# Side-chain swaps in an antibody Fv against DJ1C

The target was protein DJ-1 homolog C (DJ1C) from Arabidopsis thaliana.

Target sequence: KKVLVPIGYGTEEIEAVVLVDVLRRAGADVTVASVEQKLEVEGSSGTRLLADVLISKCADQVYDLVALPGGMPGAVRLRDCEILEKIMKRQAEDKRLYGAISMAPAITLLPWGLLTRKRTTGHPAFFGKLPTFWAVKTNIQISGELTTSRGPGTSFQFALSLAEQLF

Starting Fv, numbered sequentially along each chain: VH: EVQLVQSGAEVKKPGASVKVSCKASGYTFTDYYIHWVRQAPGQGLEWIGGINPDTGNTVYRRKFQGRVTMTADTSTSTVYMELSSLRSEDTAVYYCARDYDEGFDYWGQGTLVTVSS VL: DVQVTQSPSSLSASVGDRVTITCRSSQSLVDSTGDTYLSWYLHKPGKAPQLLIYEVSNRFSGVPDRFSGSGSGTDFTLTISSLQPEDFATYYCMQYIQFPYTFGQGTKVEIK

Backbone model:
Amino acid sequence: KKVLVPIGYGTEEIEAVVLVDVLRRAGADVTVASVEQKLEVEGSSGTRLLADVLISKCADQVYDLVALPGGMPGAVRLRDCEILEKIMKRQAEDKRLYGAISMAPAITLLPWGLLTRKRTTGHPAFFGKLPTFWAVKTNIQISGELTTSRGPGTSFQFALSLAEQLF
Amino acid sequence: EVQLVQSGAEVKKPGASVKVSCKASGYTFTDYYIHWVRQAPGQGLEWIGGINPDTGNTVYRRKFQGRVTMTADTSTSTVYMELSSLRSEDTAVYYCARDYDEGFDYWGQGTLVTVSS
Amino acid sequence: DVQVTQSPSSLSASVGDRVTITCRSSQSLVDSTGDTYLSWYLHKPGKAPQLLIYEVSNRFSGVPDRFSGSGSGTDFTLTISSLQPEDFATYYCMQYIQFPYTFGQGTKVEIK
């Protein structure tokens, strides 16, 4: 099972590292991709993270799961990455699994148009940006192929839910 | 198994309010949305609005904004729609309907509200 | 607001006839995931509406296979392959891609 975890400047370290660690321990082939110009990126709390590849190398790959960490400005860096947007739209169109935690549902997925009629949760500080009718306050929310979660405190639950769906 | 049972017919005078109930059974109440749809005599179906029973969040069609209030009581698995400042053109059969992934899959039996002077 | 328009407004048909009803929306009902949000309902006087078809072409549970839906983007069709006596009713399409949800004006199918 192939997994993509993109990261960028200001990515939330807990969310990214928990995703990678839990999914690799479950047996997934996890690729950490930088959306920046280099493999080393600084997370939202100053942690230096080293990606496996640049996102450009992922453009034509097929993933069983694409999982987005949050963080500010991390979620914005992911939102503005055109290659990642294309990967995610293809993921959704092909009915393959994708996930977003914390700020990523509201900041990254919503502008891409990927939340139409999706029951979603997200970071409390950005909850008001989610489509009001559809937004829920559960720790984990599955809506079709999309899984969303709230933040660093739900990172393990999020990663375990994705692992269960993969295997 | 899934049922939406609505309160009985109402006759009201112009300017009054009406509150219609919709009691759900046979499923987990907070997992599904409830919408209200009406049909006036000789007219088609008209969506009024909806409620997310999990959060209490609502959405209303603009023409009803300010006159309609939808609420949910999770302890009784019941949704309410209250329509105020009634007019003769509000005479209609009012339906509640359940929504998640499959459109409006189960509907209440309908409640006739008649507004006459 | 997204508007949907049905054609025809009414039709007369005999038992066994093939019936086709169209629904056109003022804008695409396809989202970024490729899903299309158009449903069809059957409504008889004195009864609640009944869901027939969701997401363009999926029959709801218990709906006879003589009912089928097709279409894409802005143009959609409900087909009844062999009309039965219980199928004389008014049919509505509904878009549910965005609020406000809107119904077509209805198509009344009457016995000839």
């Amino acid at each position: 099972k192939k997994v993509l975890v993109p990261i960028g400047y200001g990515t939330e370290e807990i969310e990214a590292v928990v995703l990678v660690d839990v999914l690799r321990r479950a047996g997934a082939d996890v690729t950490v991709a930088s959306v920046e110009q280099k493999l080393e990126v600084e997370g939202s709390s100053g942690t230096r993270l080293l990606a496996d590849v640049l996102i450009s190398k992922c453009a034509d790959q097929v993933y069983d799961l694409v999982a987005l960490p949050g963080g500010m400005p991390g979620a914005v860096r992911l939102r503005d990455c055109e290659i990642l947007e294309k990967i995610m739209k293809r993921q959704a169109e092909d009915k393959r699994l994708y996930g977003a935690i914390s700020m990523a549902p509201a900041i990254t997925l919503l502008p891409w148009g990927l939340l139409t009629r999706k029951r979603t949760t997200g970071h409390p500080a950005f909850f008001g940006k989610l489509p009001t009718f559809w937004a829920v306050k559960t720790n984990i929310q599955i809506s079709g192929e999309l899984t969303t979660s709230r933040g660093p405190g739900t990172s393990f639950q999020f990663a375990l839910s994705l692992a269960e769906q993969l295997f | 198994e899934v049922q939406l049972v609505q309160s009985g017919a109402e006759v009201k005078k112009p300017g009054a309010s009406v509150k219609v109930s919709c009691k759900a059974s046979g499923y987990t109440f907070t997992d599904y949305y409830i919408h209200w749809v009406r049909q006036a005599p000789g007219q088609g179906l008209e969506w009024i609005g909806g409620i997310n029973p999990d959060t209490g969040n609502t959405v209303y069609r603009r023409k009803f904004q300010g006159r309609v209030t939808m609420t949910a009581d999770t302890s009784t698995s019941t949704v309410y729609m209250e329509l105020s400042s009634l007019r003769s053109e509000d005479t209609a059969v009012y339906y509640c309907a359940r929504d998640y992934d499959e459109g409006f899959d189960y509907w209440g039996q309908g409640t006739l509200v008649t507004v006459s002077s | 607001d997204v508007q949907v328009t049905q054609s025809p407004s009414s039709l007369s048909a005999s038992v066994g006839d093939r019936v086709t009803i169209t629904c056109r929306s003022s804008q695409s009902l396809v989202d970024s995931t490729g899903d299309t949000y158009l449903s069809w309902y059957l409504h008889k006087p004195g009864k609640a509406p009944q869901l027939l078809i969701y997401e363009v072409s999926n029959r709801f549970s218990g709906v006879p296979d003589r009912f089928s839906g097709s279409g894409s983007g802005t143009d959609f069709t409900l087909t009844i392959s062999s009309l039965q006596p219980e199928d004389f009713a008014t049919y509505y399409c509904m878009q549910y891609i965005q609020f406000p949800y809107t119904f077509g004006q209805g198509t009344k199918v009457e016995i000839k």

Every structure and outcome here was computed, and nothing rests on a binding measurement.

## The Phe133 and Trp134 patch

Step 1 combined heavy T58R + light F99Y, and predicted binding was far weaker. Light Phe99 had rested against the target's Phe133 and Trp134, while heavy Thr58 only grazed Phe133. The variant gave no reliable pose, so its contacts could not be read. A hydroxyl forced into an aromatic patch could be costly, as could a bulky charge beside it, but neither swap was tested alone. The starting design remained the baseline.

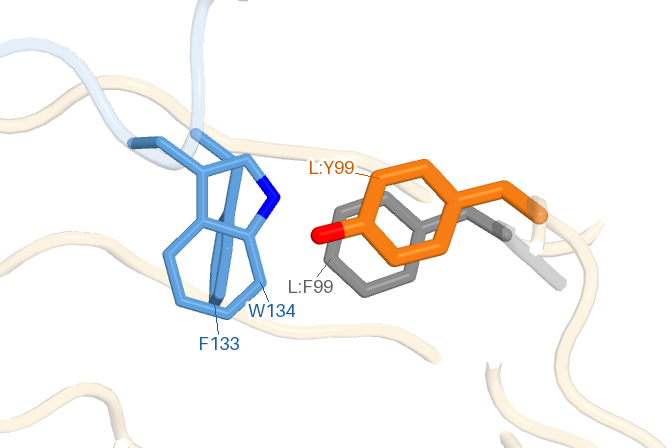
Light F99Y beside target Phe133 and Trp134, with the old side chain in gray, the new one in orange and target residues in blue. Each close-up shows one of several predicted models, with close polar atoms joined by dashes; only those that persist from model to model count as bonds in the text.

Step 2, heavy V59I + heavy D101T, gave stronger predicted binding and became the baseline. Isoleucine lay against target Phe133 as valine had, and threonine, like aspartate, only brushed target Arg117. Elsewhere, heavy Asp31 gained a salt bridge to target Arg119. Fuller hydrophobic packing or the removal of a charge from CDR-H3 might have helped, but this step could not separate the two.

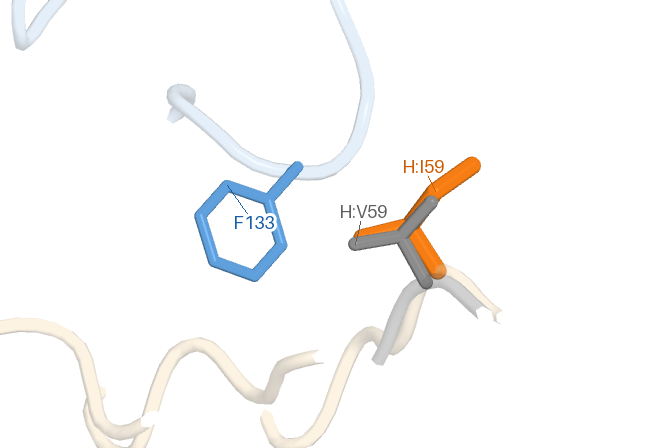
Heavy V59I next to target Phe133.

Step 3 tried heavy I59V + light F99W, which left predicted binding about the same. Valine still met target Phe133, and tryptophan covered Phe133 and Trp134 as phenylalanine had. Both positions seemed to allow some variation in hydrophobic size. Neither swap was kept.

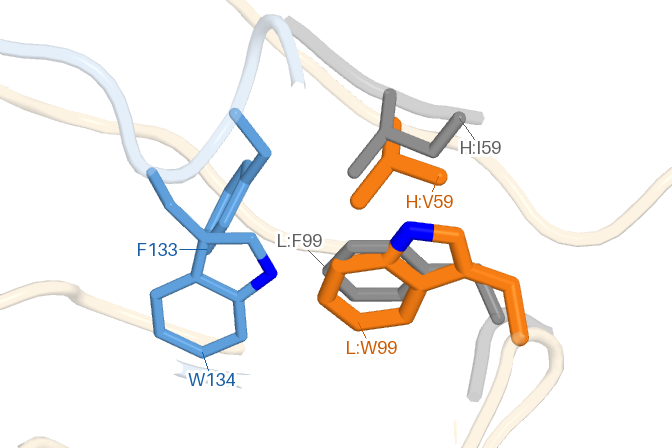
Light F99W and heavy I59V with target Phe133 and Trp134.

With heavy H35W in step 4, predicted binding became weaker. Tryptophan kept histidine's contact with target Phe133, but the surroundings shifted. Target Arg119 lost its hydrogen bond to the heavy Thr30 backbone and its salt bridge to heavy Asp31, and heavy Tyr33 lost a bond to the target's Trp134 backbone.

New contacts did not compensate: heavy Tyr33 and Asn52 packed against target Arg119 and Phe133, respectively, and light Thr33 made a backbone bond with target Glu93. The indole was probably too large to fit without displacing its neighbors, and histidine stayed.

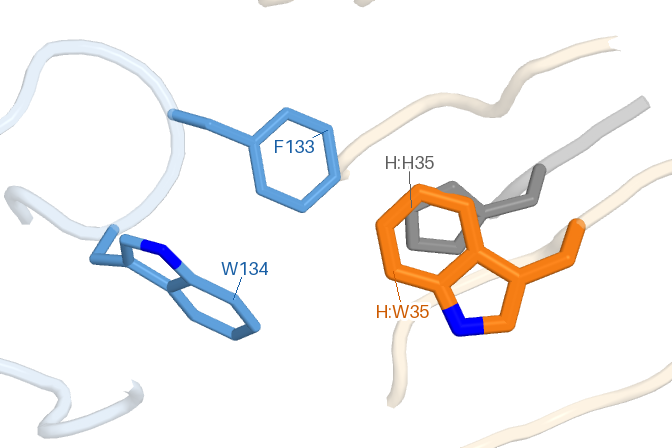
Heavy H35W near target Phe133 and Trp134.

## CDR-L1 and the stretch from Trp112 to Lys118

Step 5 introduced light S32N, and predicted binding was stronger. In the baseline, serine simply touched target Gly113. Asparagine kept that contact and hydrogen-bonded to the backbone of target Trp112, as serine had in the starting model. The longer amide may have reached that backbone more comfortably. This variant became the baseline, even though the salt bridge from heavy Asp31 to target Arg119 disappeared.

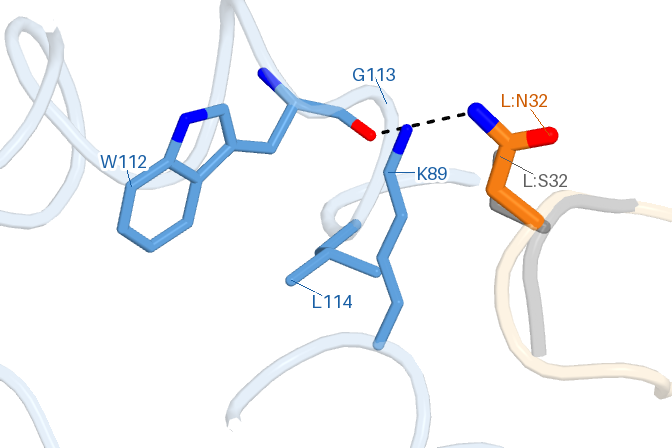
Light S32N among target Lys89, Trp112, Gly113 and Leu114.

Light T33Q, in step 6, made no appreciable difference to predicted binding. Glutamine preserved threonine's packing against target Ala92 and Leu114 and added hydrogen bonds to the target's Tyr98, Lys118 and Thr116 backbone. Heavy Thr55 also reached target Lys137, while heavy Tyr33 lost a bond to target Arg119. The new bonds may only have repaid the cost of stripping water from a flexible side chain and holding it still. Threonine was retained.

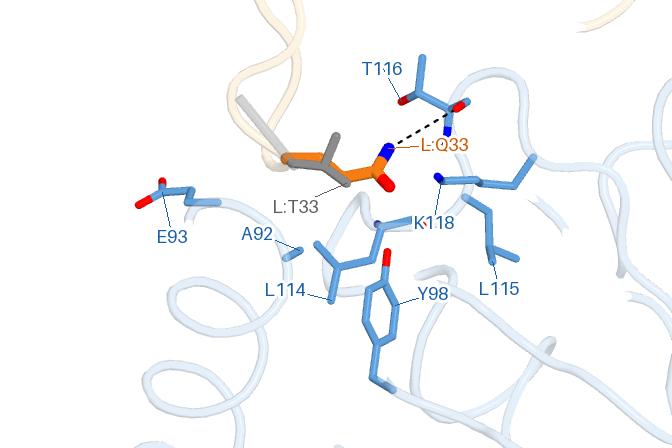
Light T33Q with nearby target residues, including Ala92, Tyr98, Leu114, Thr116 and Lys118.

## Arg117, Arg119 and the aromatic patch

Step 7 paired heavy T101P + light F99W, and predicted binding held roughly level. Proline skimmed target Arg117 as threonine had, and tryptophan kept the same aromatic partners. Heavy Tyr100 traded its backbone bond with target Arg117 for a bond to the backbone of target Arg119, which also gained a salt bridge from heavy Asp31 and packing from heavy Tyr33. The rearrangement brought no net benefit, so the baseline stood.

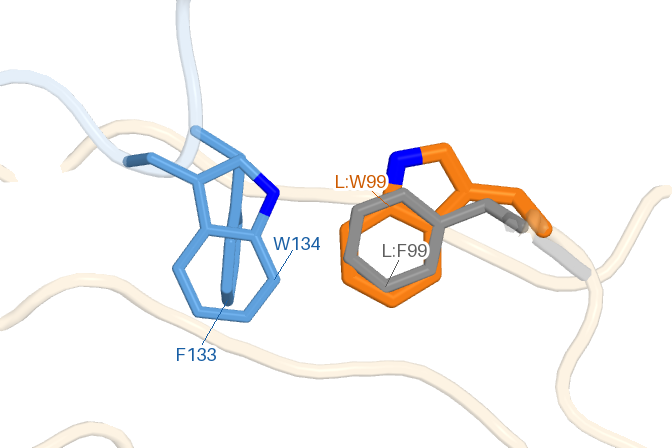
Light F99W against target Phe133 and Trp134.

In step 8, heavy T30D left predicted binding essentially unchanged. This position bonded to target Arg119 through its backbone, which either residue could supply. The salt bridge from heavy Asp31 to Arg119 returned, again without an evident payoff, and the swap was dropped.

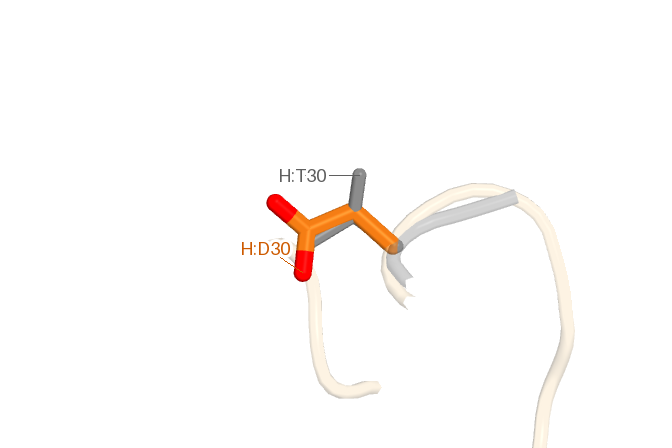
Heavy T30D, with no target residue close enough to be drawn.

Step 9 tested light F99W alone, and predicted binding hardly moved. Both rings packed against target Phe133 and Trp134, suggesting that phenylalanine already covered the useful surface. It stayed in the baseline.

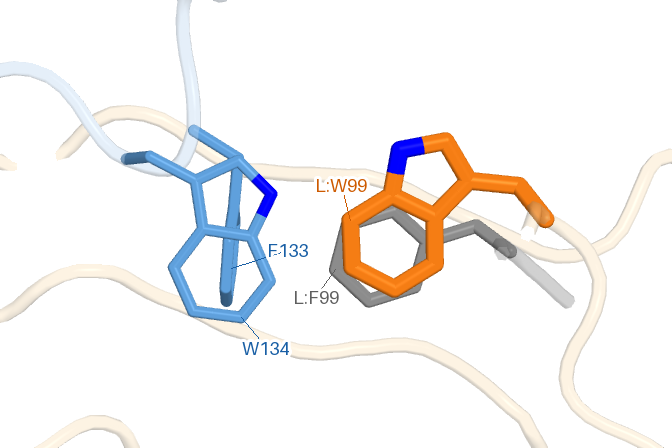
The light F99W swap alongside target Phe133 and Trp134.

Step 10, heavy I34M + heavy T101P, yielded slightly stronger predicted binding. Neither residue at heavy position 34 had a lasting target contact. Proline's backbone now hydrogen-bonded to target Arg117, which threonine had scarcely reached, while heavy Tyr100 gave up its own backbone bond to that arginine. Proline restricts a loop and may have held its carbonyl toward the charge, although this bond had not appeared in step 7. Both swaps entered the baseline.

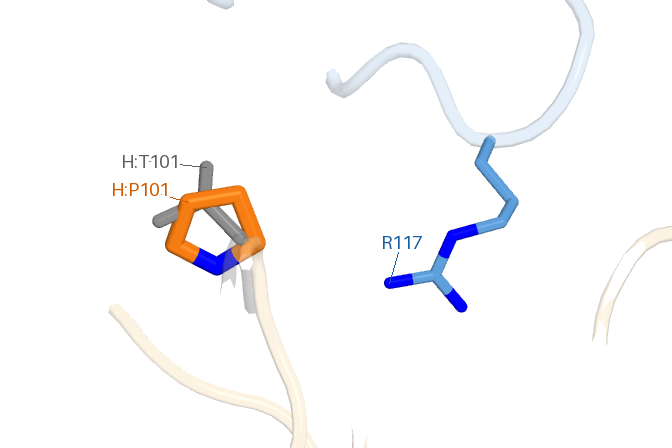
Heavy T101P beside target Arg117.

## The Lys95 edge

Step 11 brought light D35W and weaker predicted binding. Aspartate had formed a salt bridge with target Lys95, whereas tryptophan could only lean against the lysine. Light Thr33 also lost its contact with target Leu114. Heavy Tyr100 gained packing against target Ser143 and light Asp31 a bond to target Thr116, but the charge pair was probably worth more. Aspartate was kept.

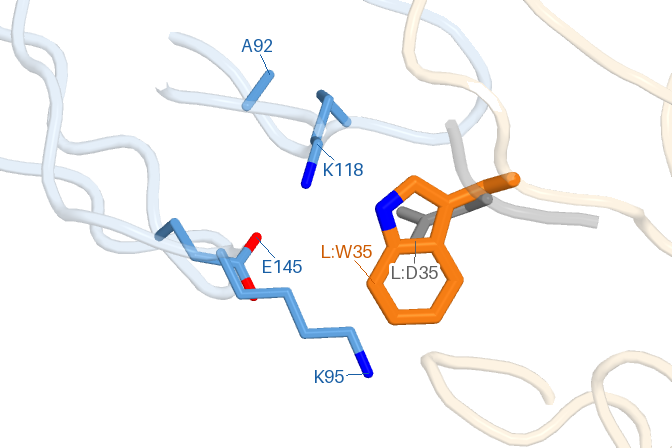
Light D35W among target Ala92, Lys95, Lys118 and Glu145.

## CDR-H1 and the contacts around Phe133

Step 12 combined heavy T30D + heavy M34I + light F99W, with predicted binding much as before. Heavy position 30 kept its backbone bond to target Arg119, heavy position 34 still had no consistent partner, and light position 99 stayed on the aromatic patch. None of these swaps was carried forward.

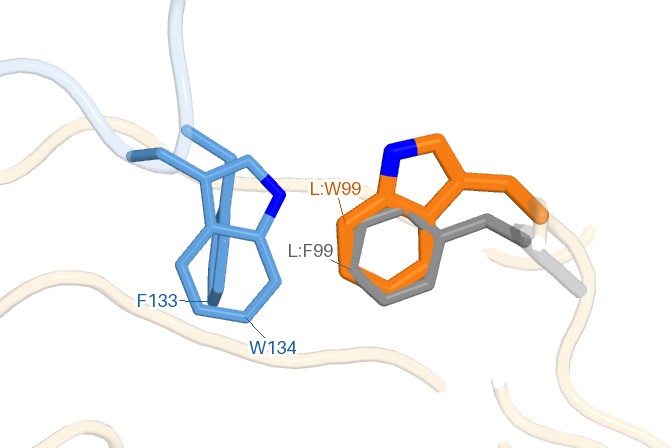
Light F99W shown with target Phe133 and Trp134.

Heavy M34I on its own, in step 13, had no clear effect on predicted binding and was not adopted. Neither side chain engaged the target steadily. This pointed to proline as the likelier source of the gain in step 10, though the level result in step 7 suggested that any benefit was marginal.

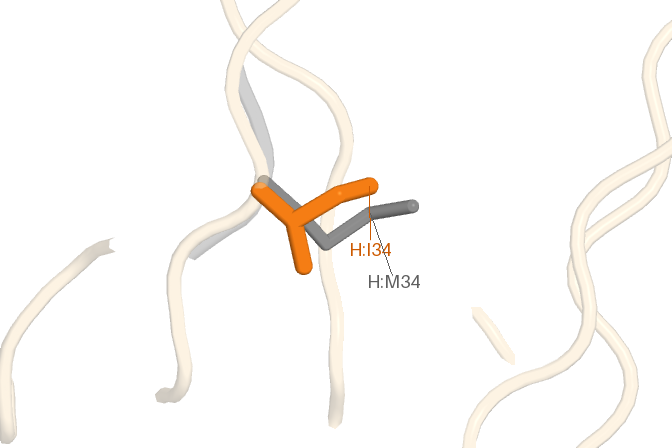
Heavy M34I, with no target residue near enough to show.

Step 14 tried heavy T30D + heavy M34I + heavy I59V, and predicted binding stayed close to the baseline, which was retained. The backbone bond to target Arg119 and the packing against target Phe133 both survived. Since valine was again tolerated at heavy position 59, heavy D101T may have mattered more in step 2, but it was never tested alone.

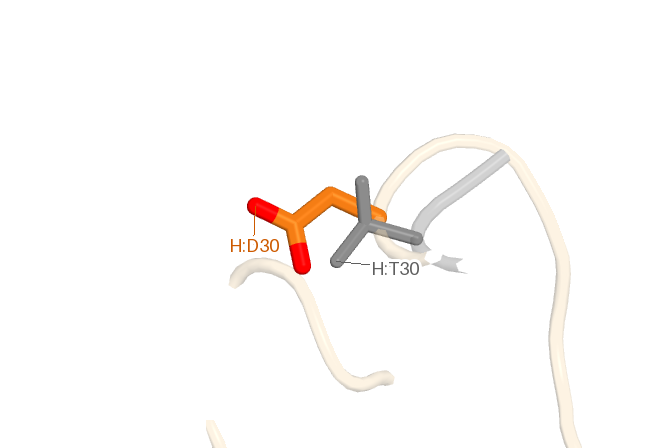
Heavy T30D, with no target residue within drawing range.

## The whole interface

The best design was the baseline set in step 10. Relative to the start it carried heavy I34M + heavy V59I + heavy D101P + light S32N, and its predicted binding was far stronger, with a confidently modelled interface.

Final Fv: VH: EVQLVQSGAEVKKPGASVKVSCKASGYTFTDYYMHWVRQAPGQGLEWIGGINPDTGNTIYRRKFQGRVTMTADTSTSTVYMELSSLRSEDTAVYYCARDYPEGFDYWGQGTLVTVSS VL: DVQVTQSPSSLSASVGDRVTITCRSSQSLVDNTGDTYLSWYLHKPGKAPQLLIYEVSNRFSGVPDRFSGSGSGTDFTLTISSLQPEDFATYYCMQYIQFPYTFGQGTKVEIK

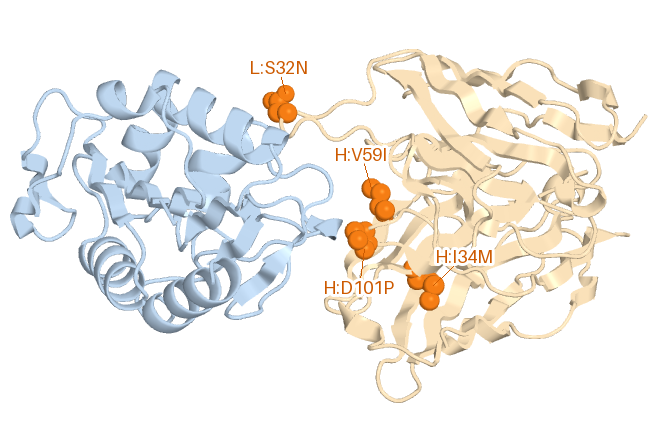
The final complex, with the target in pale blue, the binder in pale orange and side chains that differ from the start as orange spheres.

The predictions favored a largely aromatic cover over target Phe133 and Trp134: heavy Tyr33 and His35, isoleucine or valine at heavy position 59, and phenylalanine or tryptophan at light position 99. Target Arg117 was held by heavy Asp99 and light Tyr37, Tyr96 and Tyr101, none of which was varied, and the better designs had uncharged threonine or proline at heavy position 101. Target Arg119 met heavy Tyr33, heavy Tyr100 and the backbone of heavy position 30, where threonine and aspartate served alike.

In CDR-L1, the models preferred asparagine at position 32 for the target's Trp112 backbone and aspartate at position 35 for its Lys95, while extra hydrogen bonds from position 33 earned nothing. They argued against tryptophan at position 35 of either chain, and most strongly against combining heavy Arg58 with light Tyr99.